The chemical problem at this site is how to cover a long, largely nonpolar helix, rich in methionine and valine, while satisfying the charged and polar groups along its edges and in neighboring loops. The target is a B box-type domain-containing protein from the opium poppy, Papaver somniferum.

Target sequence: MMVVPLIPIEENNGFGAQWLRPLLEANYFIPCRDHGEEMSKSESKYFCLDCMGKSICSYCLIHHREHRIVQIRRSNYHNVIRVNEVQKHVDISGVQHYVINNAEIVFLNERPQLRHGKRVTNTCEICGRTLLGSFRFCSLSCKAKKMMHVVEKAMESVEKLSKAMM

Starting binder: MSSDEEERRLTRQMEVYEEKYDFYEEAEREEDDDDDDEDDEERRRELRELRRELKALRRELRRLAKELLRAFFGDGDRRR

Folding the sequences together gives this model.
Amino acid sequence: MMVVPLIPIEENNGFGAQWLRPLLEANYFIPCRDHGEEMSKSESKYFCLDCMGKSICSYCLIHHREHRIVQIRRSNYHNVIRVNEVQKHVDISGVQHYVINNAEIVFLNERPQLRHGKRVTNTCEICGRTLLGSFRFCSLSCKAKKMMHVVEKAMESVEKLSKAMM
Amino acid sequence: MSSDEEERRLTRQMEVYEEKYDFYEEAEREEDDDDDDEDDEERRRELRELRRELKALRRELRRLAKELLRAFFGDGDRRR
């Protein structure tokens, strides 16, 4: 996935959550680099939106008290995040929700496709996974890809005009 | 406004832009066909207007792209 073009938009006014791509690409539930050899239950299940580094464990949280932290969870071996945590930081409209343990979640990334039913009526605009109702995206990653693609196309159109008017 | 709605706005404006850009290119090619000075001046006026409109659309595309990113990523921990 290509992030928002850095030059015209992200550099000019800080738009585009620079943390989104690192959040989506990080590995989770691996031994913590700092605590994994010495501490039990030191698997990395948190991500710091302000530092944008590797995922961190519970013992690392003390170093990030003033920072924005989100917790990653698993559902059927795939990373998810609770809606009430992520919607503070990004608009997840159109992303399919699931309810797990009385909490709504969204998947971070697309998942391998299962066989489609006979009459598929709605699919993810990016990866083609079957969706319920009128949702547009199966995951936060697919929505991010769509939003960035549309912006990229718009900027290509702007550049084409600028060249033509030379 | 939600990022879904902002994406639709940007997509719609891109369609308008592409349509007008194609028209401008066509009008620019026809300018090489110079039979009559009066027709040439009308054509030049139309071309200037098309260019003006395209510049306005270019500004709008930039603005809508920023609005989309703002809507999608939000302000995060904004206090304003």

Every structure and outcome here is computed, and none has been checked by experiment. The binder has two helices and a tail. Substitutions are always in the binder, and each design is built on the best one so far, which I call the template.

## Design 1: positions 58, 68, 72

Relative to the template, glutamate in place of Arg58, phenylalanine in place of Leu68 and tyrosine in place of Phe72 are predicted to bind far worse. Phe72 normally nestles among target Leu20, Val90, Lys143, Ala144 and Met147, with a backbone hydrogen bond to target Asp91. In a shifted pose, tyrosine loses Val90 and Asp91, while Phe68 reaches target Phe15 and Glu58 loses target Leu161. The larger side chains may crowd the pocket.

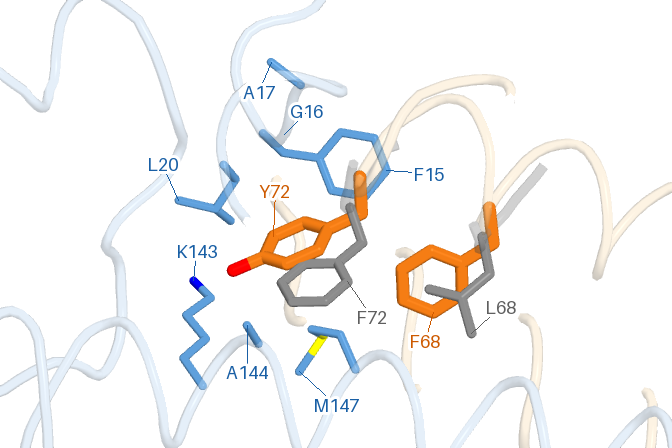
Tyrosine in place of Phe72 and phenylalanine in place of Leu68 near target Phe15, Leu20 and Met147, with old side chains gray, new ones orange and target residues blue. The close-ups each come from a single predicted structure, whose polar contacts are dashed; a bond that most other predictions lack is treated as absent in the text.

## Design 2: positions 21, 58, 62, 67

With phenylalanine in place of Tyr21, alanine in place of Arg58, isoleucine in place of Arg62 and aspartate in place of Glu67, the modelled interface is far worse. The binder shifts, moving ring 21 from target Lys160, Leu161 and Ala164 to Val158, Ser162 and Met165. At the other end, binder Ser3 loses its hydrogen bonds to target Asp91. The contacts don't single out a cause.

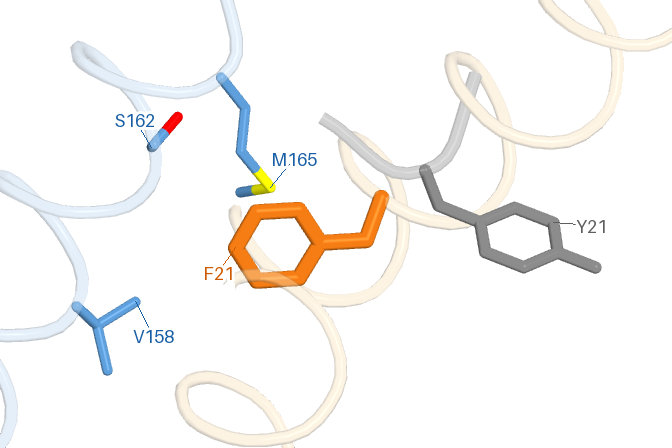
Phenylalanine in place of Tyr21, with target Val158, Ser162 and Met165.

## Design 3: positions 7, 17, 21, 69

With arginine in place of Glu7, leucine in place of both Tyr17 and Tyr21, and valine in place of Leu69, expect a far inferior binder. No reliable pose emerges. Glu7 forms a salt bridge with target Arg136, so reversing its charge plausibly creates repulsion. The other substitutions shrink side chains that cover target Leu161, Met148 and Val151.

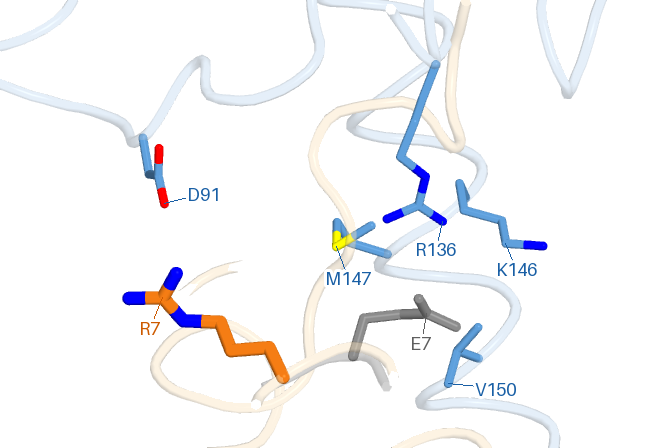
Arginine in place of Glu7, overlaid on the template's pose near target Arg136, Met147 and Val150.

## Design 4: positions 21, 54, 62

Compared with the template, methionine in place of both Tyr21 and Leu54, plus lysine in place of Arg62, is predicted to bind about the same. Both methionines still touch target Leu161, though position 21 gives up Lys160 and Ala164, and lysine keeps target Val158. Flexible hydrocarbon seems adequate here. The starting design remains the template.

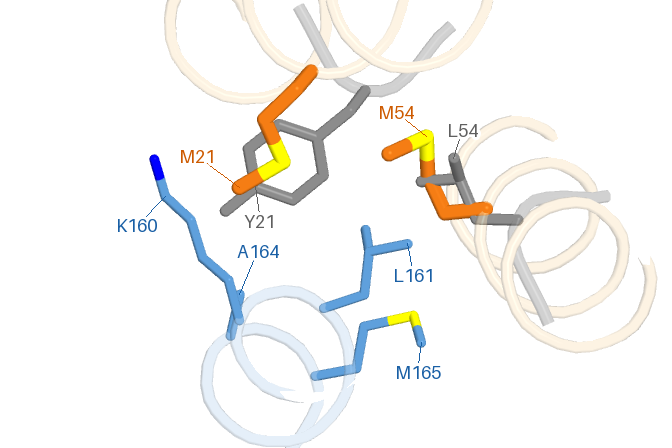
Methionine in place of Tyr21 and Leu54, with target Lys160, Leu161, Ala164 and Met165.

## Design 5: positions 68, 70, 71, 72

For the variant with isoleucine in place of Leu68, leucine in place of Arg70, lysine in place of Ala71 and methionine in place of Phe72, computed binding is far worse. Ile68 keeps its partners, Leu70 only grazes a target loop, and Lys71 gains a backbone hydrogen bond to target Ala17. Met72, however, loses target Leu20, Val90 and Asp91, suggesting that a slender chain cannot fill the ring's space.

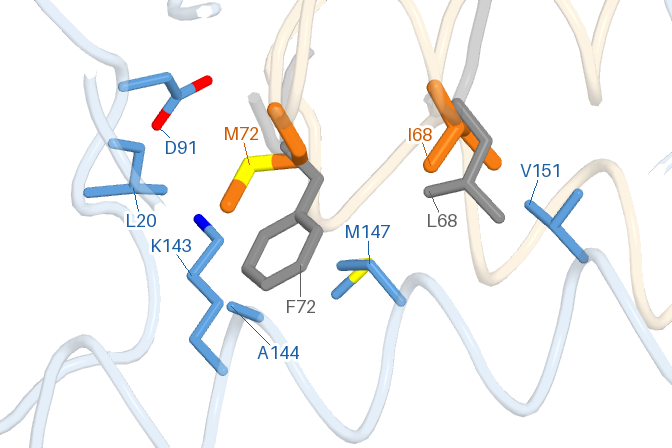
Methionine in place of Phe72 and isoleucine in place of Leu68, with target Leu20, Asp91, Met147 and Val151.

## Design 6: positions 8, 58, 61, 72

Histidine in place of both Arg8 and Arg58, methionine in place of Leu61 and tryptophan in place of Phe72 give a binder predicted to be inferior. It adopts a different pose, with neither histidine making steady contact and Met61 moving from target Val158 to Val151 and Ala154. Trp72 sits outside the pocket, just brushing target Gln18, perhaps because its double ring is too large.

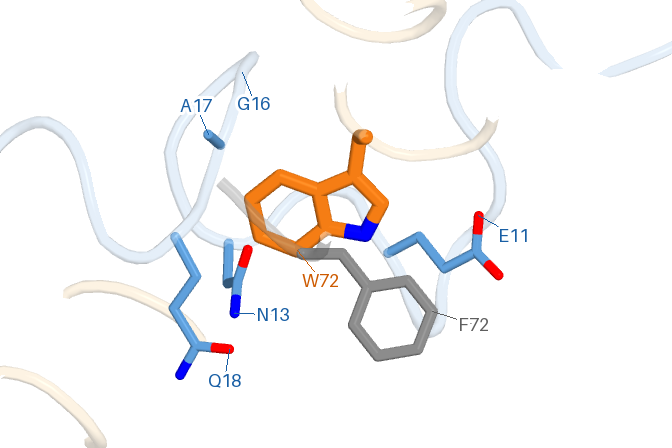
Tryptophan in place of Phe72, with target Gly16, Ala17 and Gln18.

## Design 7: positions 4, 58, 79

Relative to the template, asparagine in place of Asp4, alanine in place of Arg58 and phenylalanine in place of Arg79 are predicted to bind better. Position 4 trades salt bridges with target Arg136 and Lys143 for hydrogen bonds to Arg136 and to the side chain and backbone of Ser93. An amide both donates and accepts hydrogen bonds, which may suit this loop. Ala58 loses the hydrogen bond to target Ser162, and Phe79 skims target Phe15. Credit cannot be divided, and all three substitutions enter the new template.

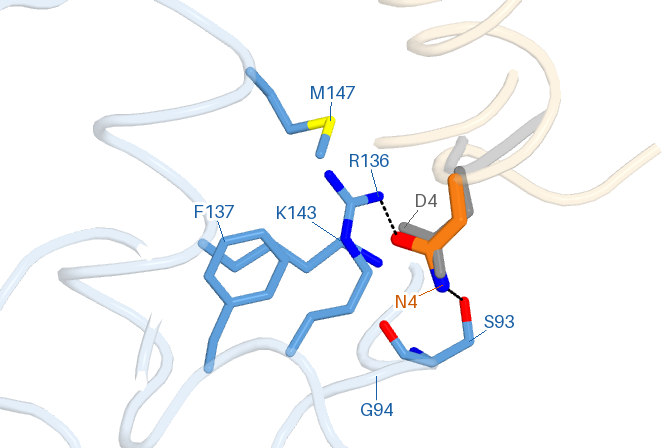
Asparagine in place of Asp4, with target Ser93, Arg136 and Lys143.

## Design 8: positions 4, 8, 14, 73

With serine in place of Asn4, glutamate in place of Arg8, tyrosine in place of Met14 and serine in place of Phe73, the interface is modelled as far worse. The pose shifts, Ser4 lacks the amide's hydrogen bonds, and Tyr14 loses target Ala154. Ser73 hydrogen-bonds to target Ala17 but leaves the ring's partners Leu20, Val90 and Met148. Any gain from removing Arg8's positive charge near target Arg136 is apparently outweighed.

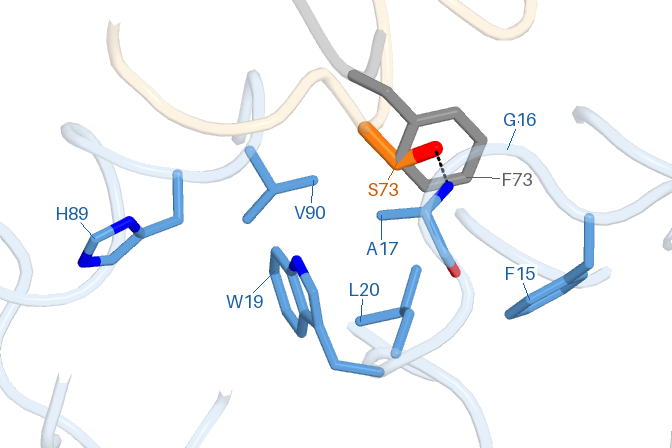
Serine in place of Phe73, with target Ala17, Leu20 and Val90.

## Design 9: positions 11, 54, 77, 79

Installing asparagine in place of Thr11, glutamate in place of Leu54, tryptophan in place of Asp77 and tyrosine in place of Phe79 yields a far inferior binder in the prediction. Its placement is uncertain. Glu54 would bring charge against target Leu161 and Met165, while Trp77 forfeits a salt bridge with target Arg68 and probably a hydrogen bond to Trp19. Positions 11 and 79 have little contact to lose.

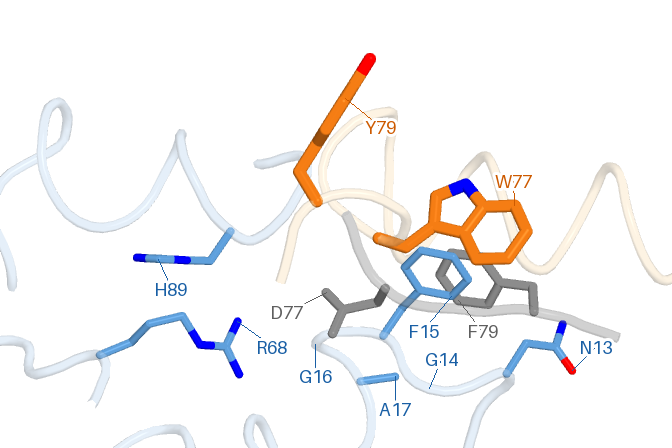
Tryptophan in place of Asp77 and tyrosine in place of Phe79, with target Phe15, Ala17 and Arg68.

## Design 10: positions 3, 4, 10

Against the template, glutamine in place of Ser3, arginine in place of Asn4 and lysine in place of Leu10 are expected to bind far worse. The model finds no convincing arrangement. Gln3 may be too long to copy serine's hydrogen bonds to target Asp91 and Lys143. Arg4 would face target Arg136, and Lys10 would put charge on nonpolar target Val150 and Ala154.

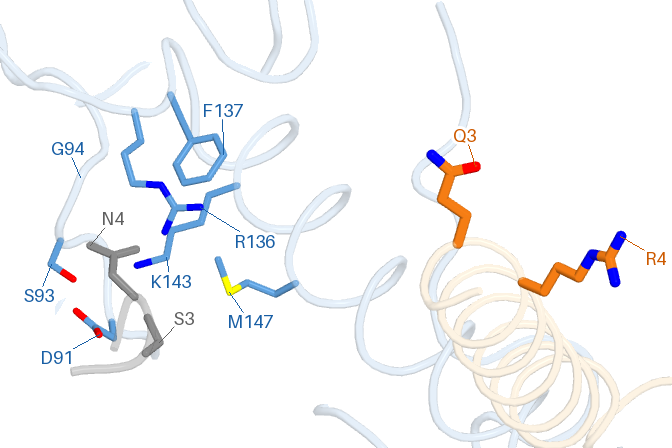
Arginine in place of Asn4 and glutamine in place of Ser3, overlaid on the template's pose near target Asp91, Ser93 and Arg136.

## Design 11: positions 3, 24, 62

For aspartate in place of Ser3, tryptophan in place of Tyr24 and isoleucine in place of Arg62, the computed interface is far worse. Without a dependable pose, my best guess is repulsion between Asp3 and target Asp91, where serine donates a hydrogen bond. The other substitutions could also disturb contacts with target Met165 and Met155.

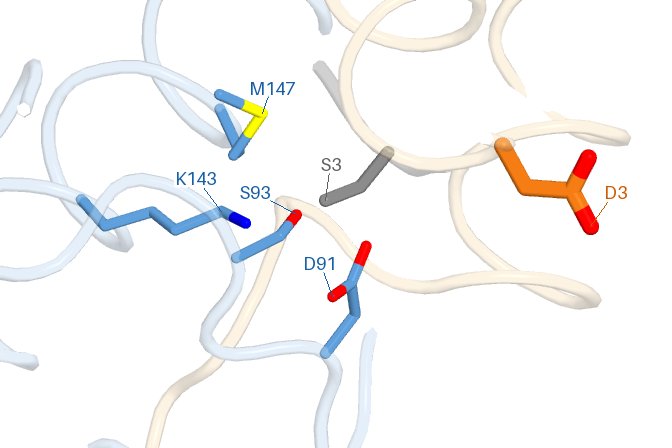
Aspartate in place of Ser3, overlaid on the template's pose near target Asp91 and Lys143.

## Design 12: positions 7, 55, 61, 72

With isoleucine in place of Glu7, glutamate in place of Lys55, phenylalanine in place of Leu61 and tyrosine in place of Phe72, the binder is predicted to be far inferior. It has no well-defined pose. Ile7 cannot form the salt bridge to target Arg136, Glu55 offers target Met165 less hydrocarbon, and Phe61 adds bulk against target Val158. Tyr72 again brings a hydroxyl to a mostly nonpolar pocket.

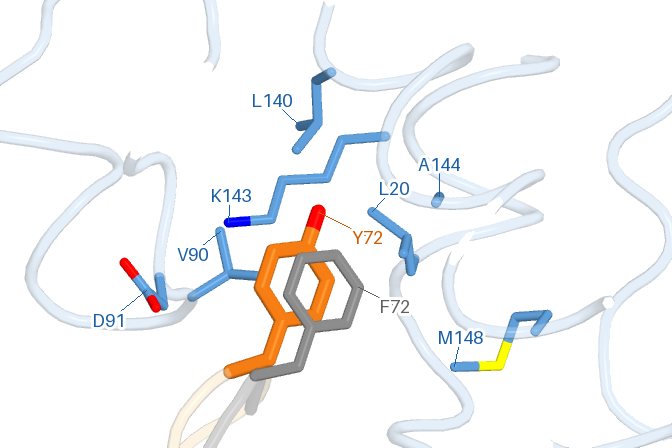
Tyrosine in place of Phe72, overlaid on the template's pose near target Leu20, Val90 and Ala144.

## Design 13: positions 14, 17, 62, 66

Relative to the template, isoleucine in place of Met14, phenylalanine in place of Tyr17, glutamate in place of Arg62 and arginine in place of Lys66 are predicted to bind better. Ile14 keeps target Lys153 and Ala154. Phe17 still covers target Ser157 and Leu161, so tyrosine's hydrogen bond to the Ser157 backbone looks dispensable. Position 62 moves from target Met155 to Val158, and Arg66 grazes target Ile9. Binder Tyr21 and Ala58 pick up target Ala164 and Val158, respectively, hinting at a snugger fit. All four substitutions carry forward, with none tested alone.

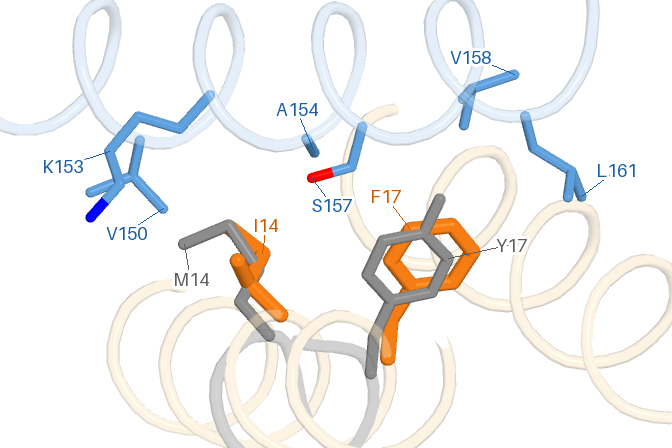
Isoleucine in place of Met14 and phenylalanine in place of Tyr17, with target Lys153, Ala154, Ser157 and Leu161.

## Design 14: positions 21, 62, 66

With aspartate in place of both Tyr21 and Glu62, and lysine in place of Arg66, modelled binding is far worse. No trustworthy pose results. Lys66 appears in earlier templates, so suspicion falls on the aspartates. They are short and charged, a poor match for target Leu161 and Val158.

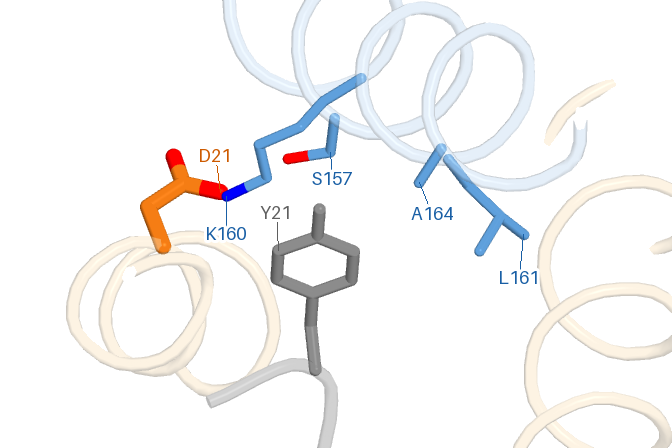
Aspartate in place of Tyr21, overlaid on the template's pose near target Lys160, Leu161 and Ala164.

## Design 15: positions 10, 17, 24, 78

Tyrosine in place of Leu10, asparagine in place of Phe17, lysine in place of Tyr24 and tryptophan in place of Arg78 make a far inferior binder by prediction. The docking is unresolved. Tyr10 may crowd target Val150, Val151 and Ala154, while Asn17 and Lys24 remove rings from target Leu161 and Met165. Arg78 has only a glancing contact with target Gln18 to lose.

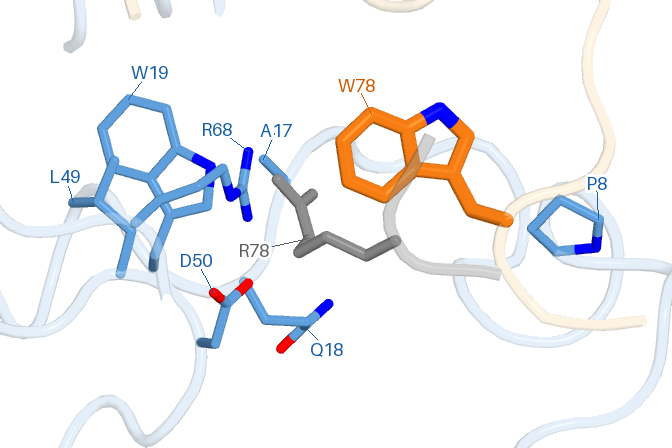
Tryptophan in place of Arg78, overlaid on the template's pose near target Gln18, Trp19 and Arg68.

## Design 16: positions 18, 61, 73

Compared with the template, arginine in place of Glu18, histidine in place of Leu61 and asparagine in place of Phe73 are expected to bind far worse. The model cannot place this binder with confidence. Arg18 would turn a salt bridge with target Lys160 into repulsion. His61 and Asn73 would present polar groups to target Val158, Leu20 and Met148.

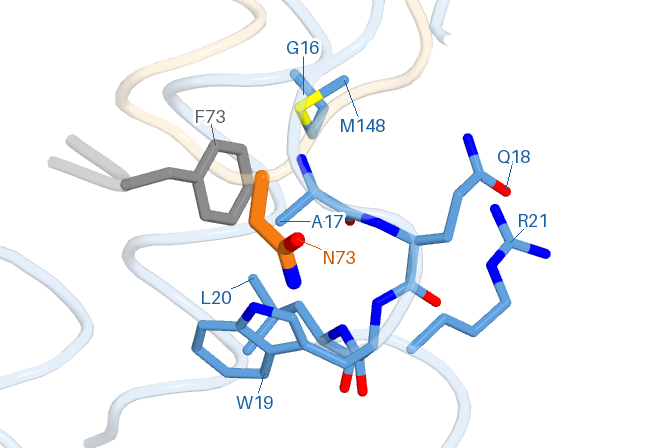
Asparagine in place of Phe73, overlaid on the template's pose near target Ala17, Leu20 and Met148.

## What the target favors

The best overall is design 13, which also carries the substitutions from design 7. It has a confidently modelled interface and is predicted to bind far better than the start.

Final binder: MSSNEEERRLTRQIEVFEEKYDFYEEAEREEDDDDDDEDDEERRRELRELRRELKALARELERLARELLRAFFGDGDRFR

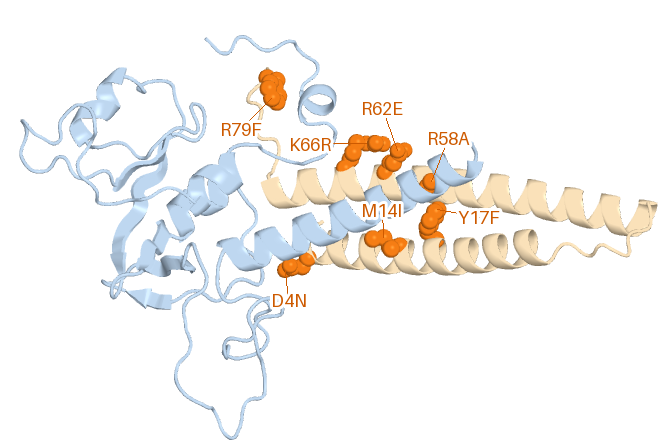
The final complex, with the target pale blue, the binder pale orange and side chains changed from the start as orange spheres.

Since substitutions always come in groups, preferences at single positions are inferences. The predictions favor phenylalanine at binder positions 72 and 73, around target Leu20, Met147 and Met148. Along the target helix they favor aliphatic residues at binder positions 10, 14, 61, 68 and 69. Target Leu161 suits a ring at binder position 17 and nonpolar surface at 21 and 54, where methionine is tolerated.

At the polar edges, the favored binder has a small hydrogen-bonding serine at 3, asparagine at 4, and glutamates at 7 and 18 facing target Arg136 and Lys160. The predictions argue against like charges opposite target Asp91, Arg136 or Lys160, short polar groups on the hydrophobic face, and tyrosine, methionine or tryptophan in place of the binder's Phe72.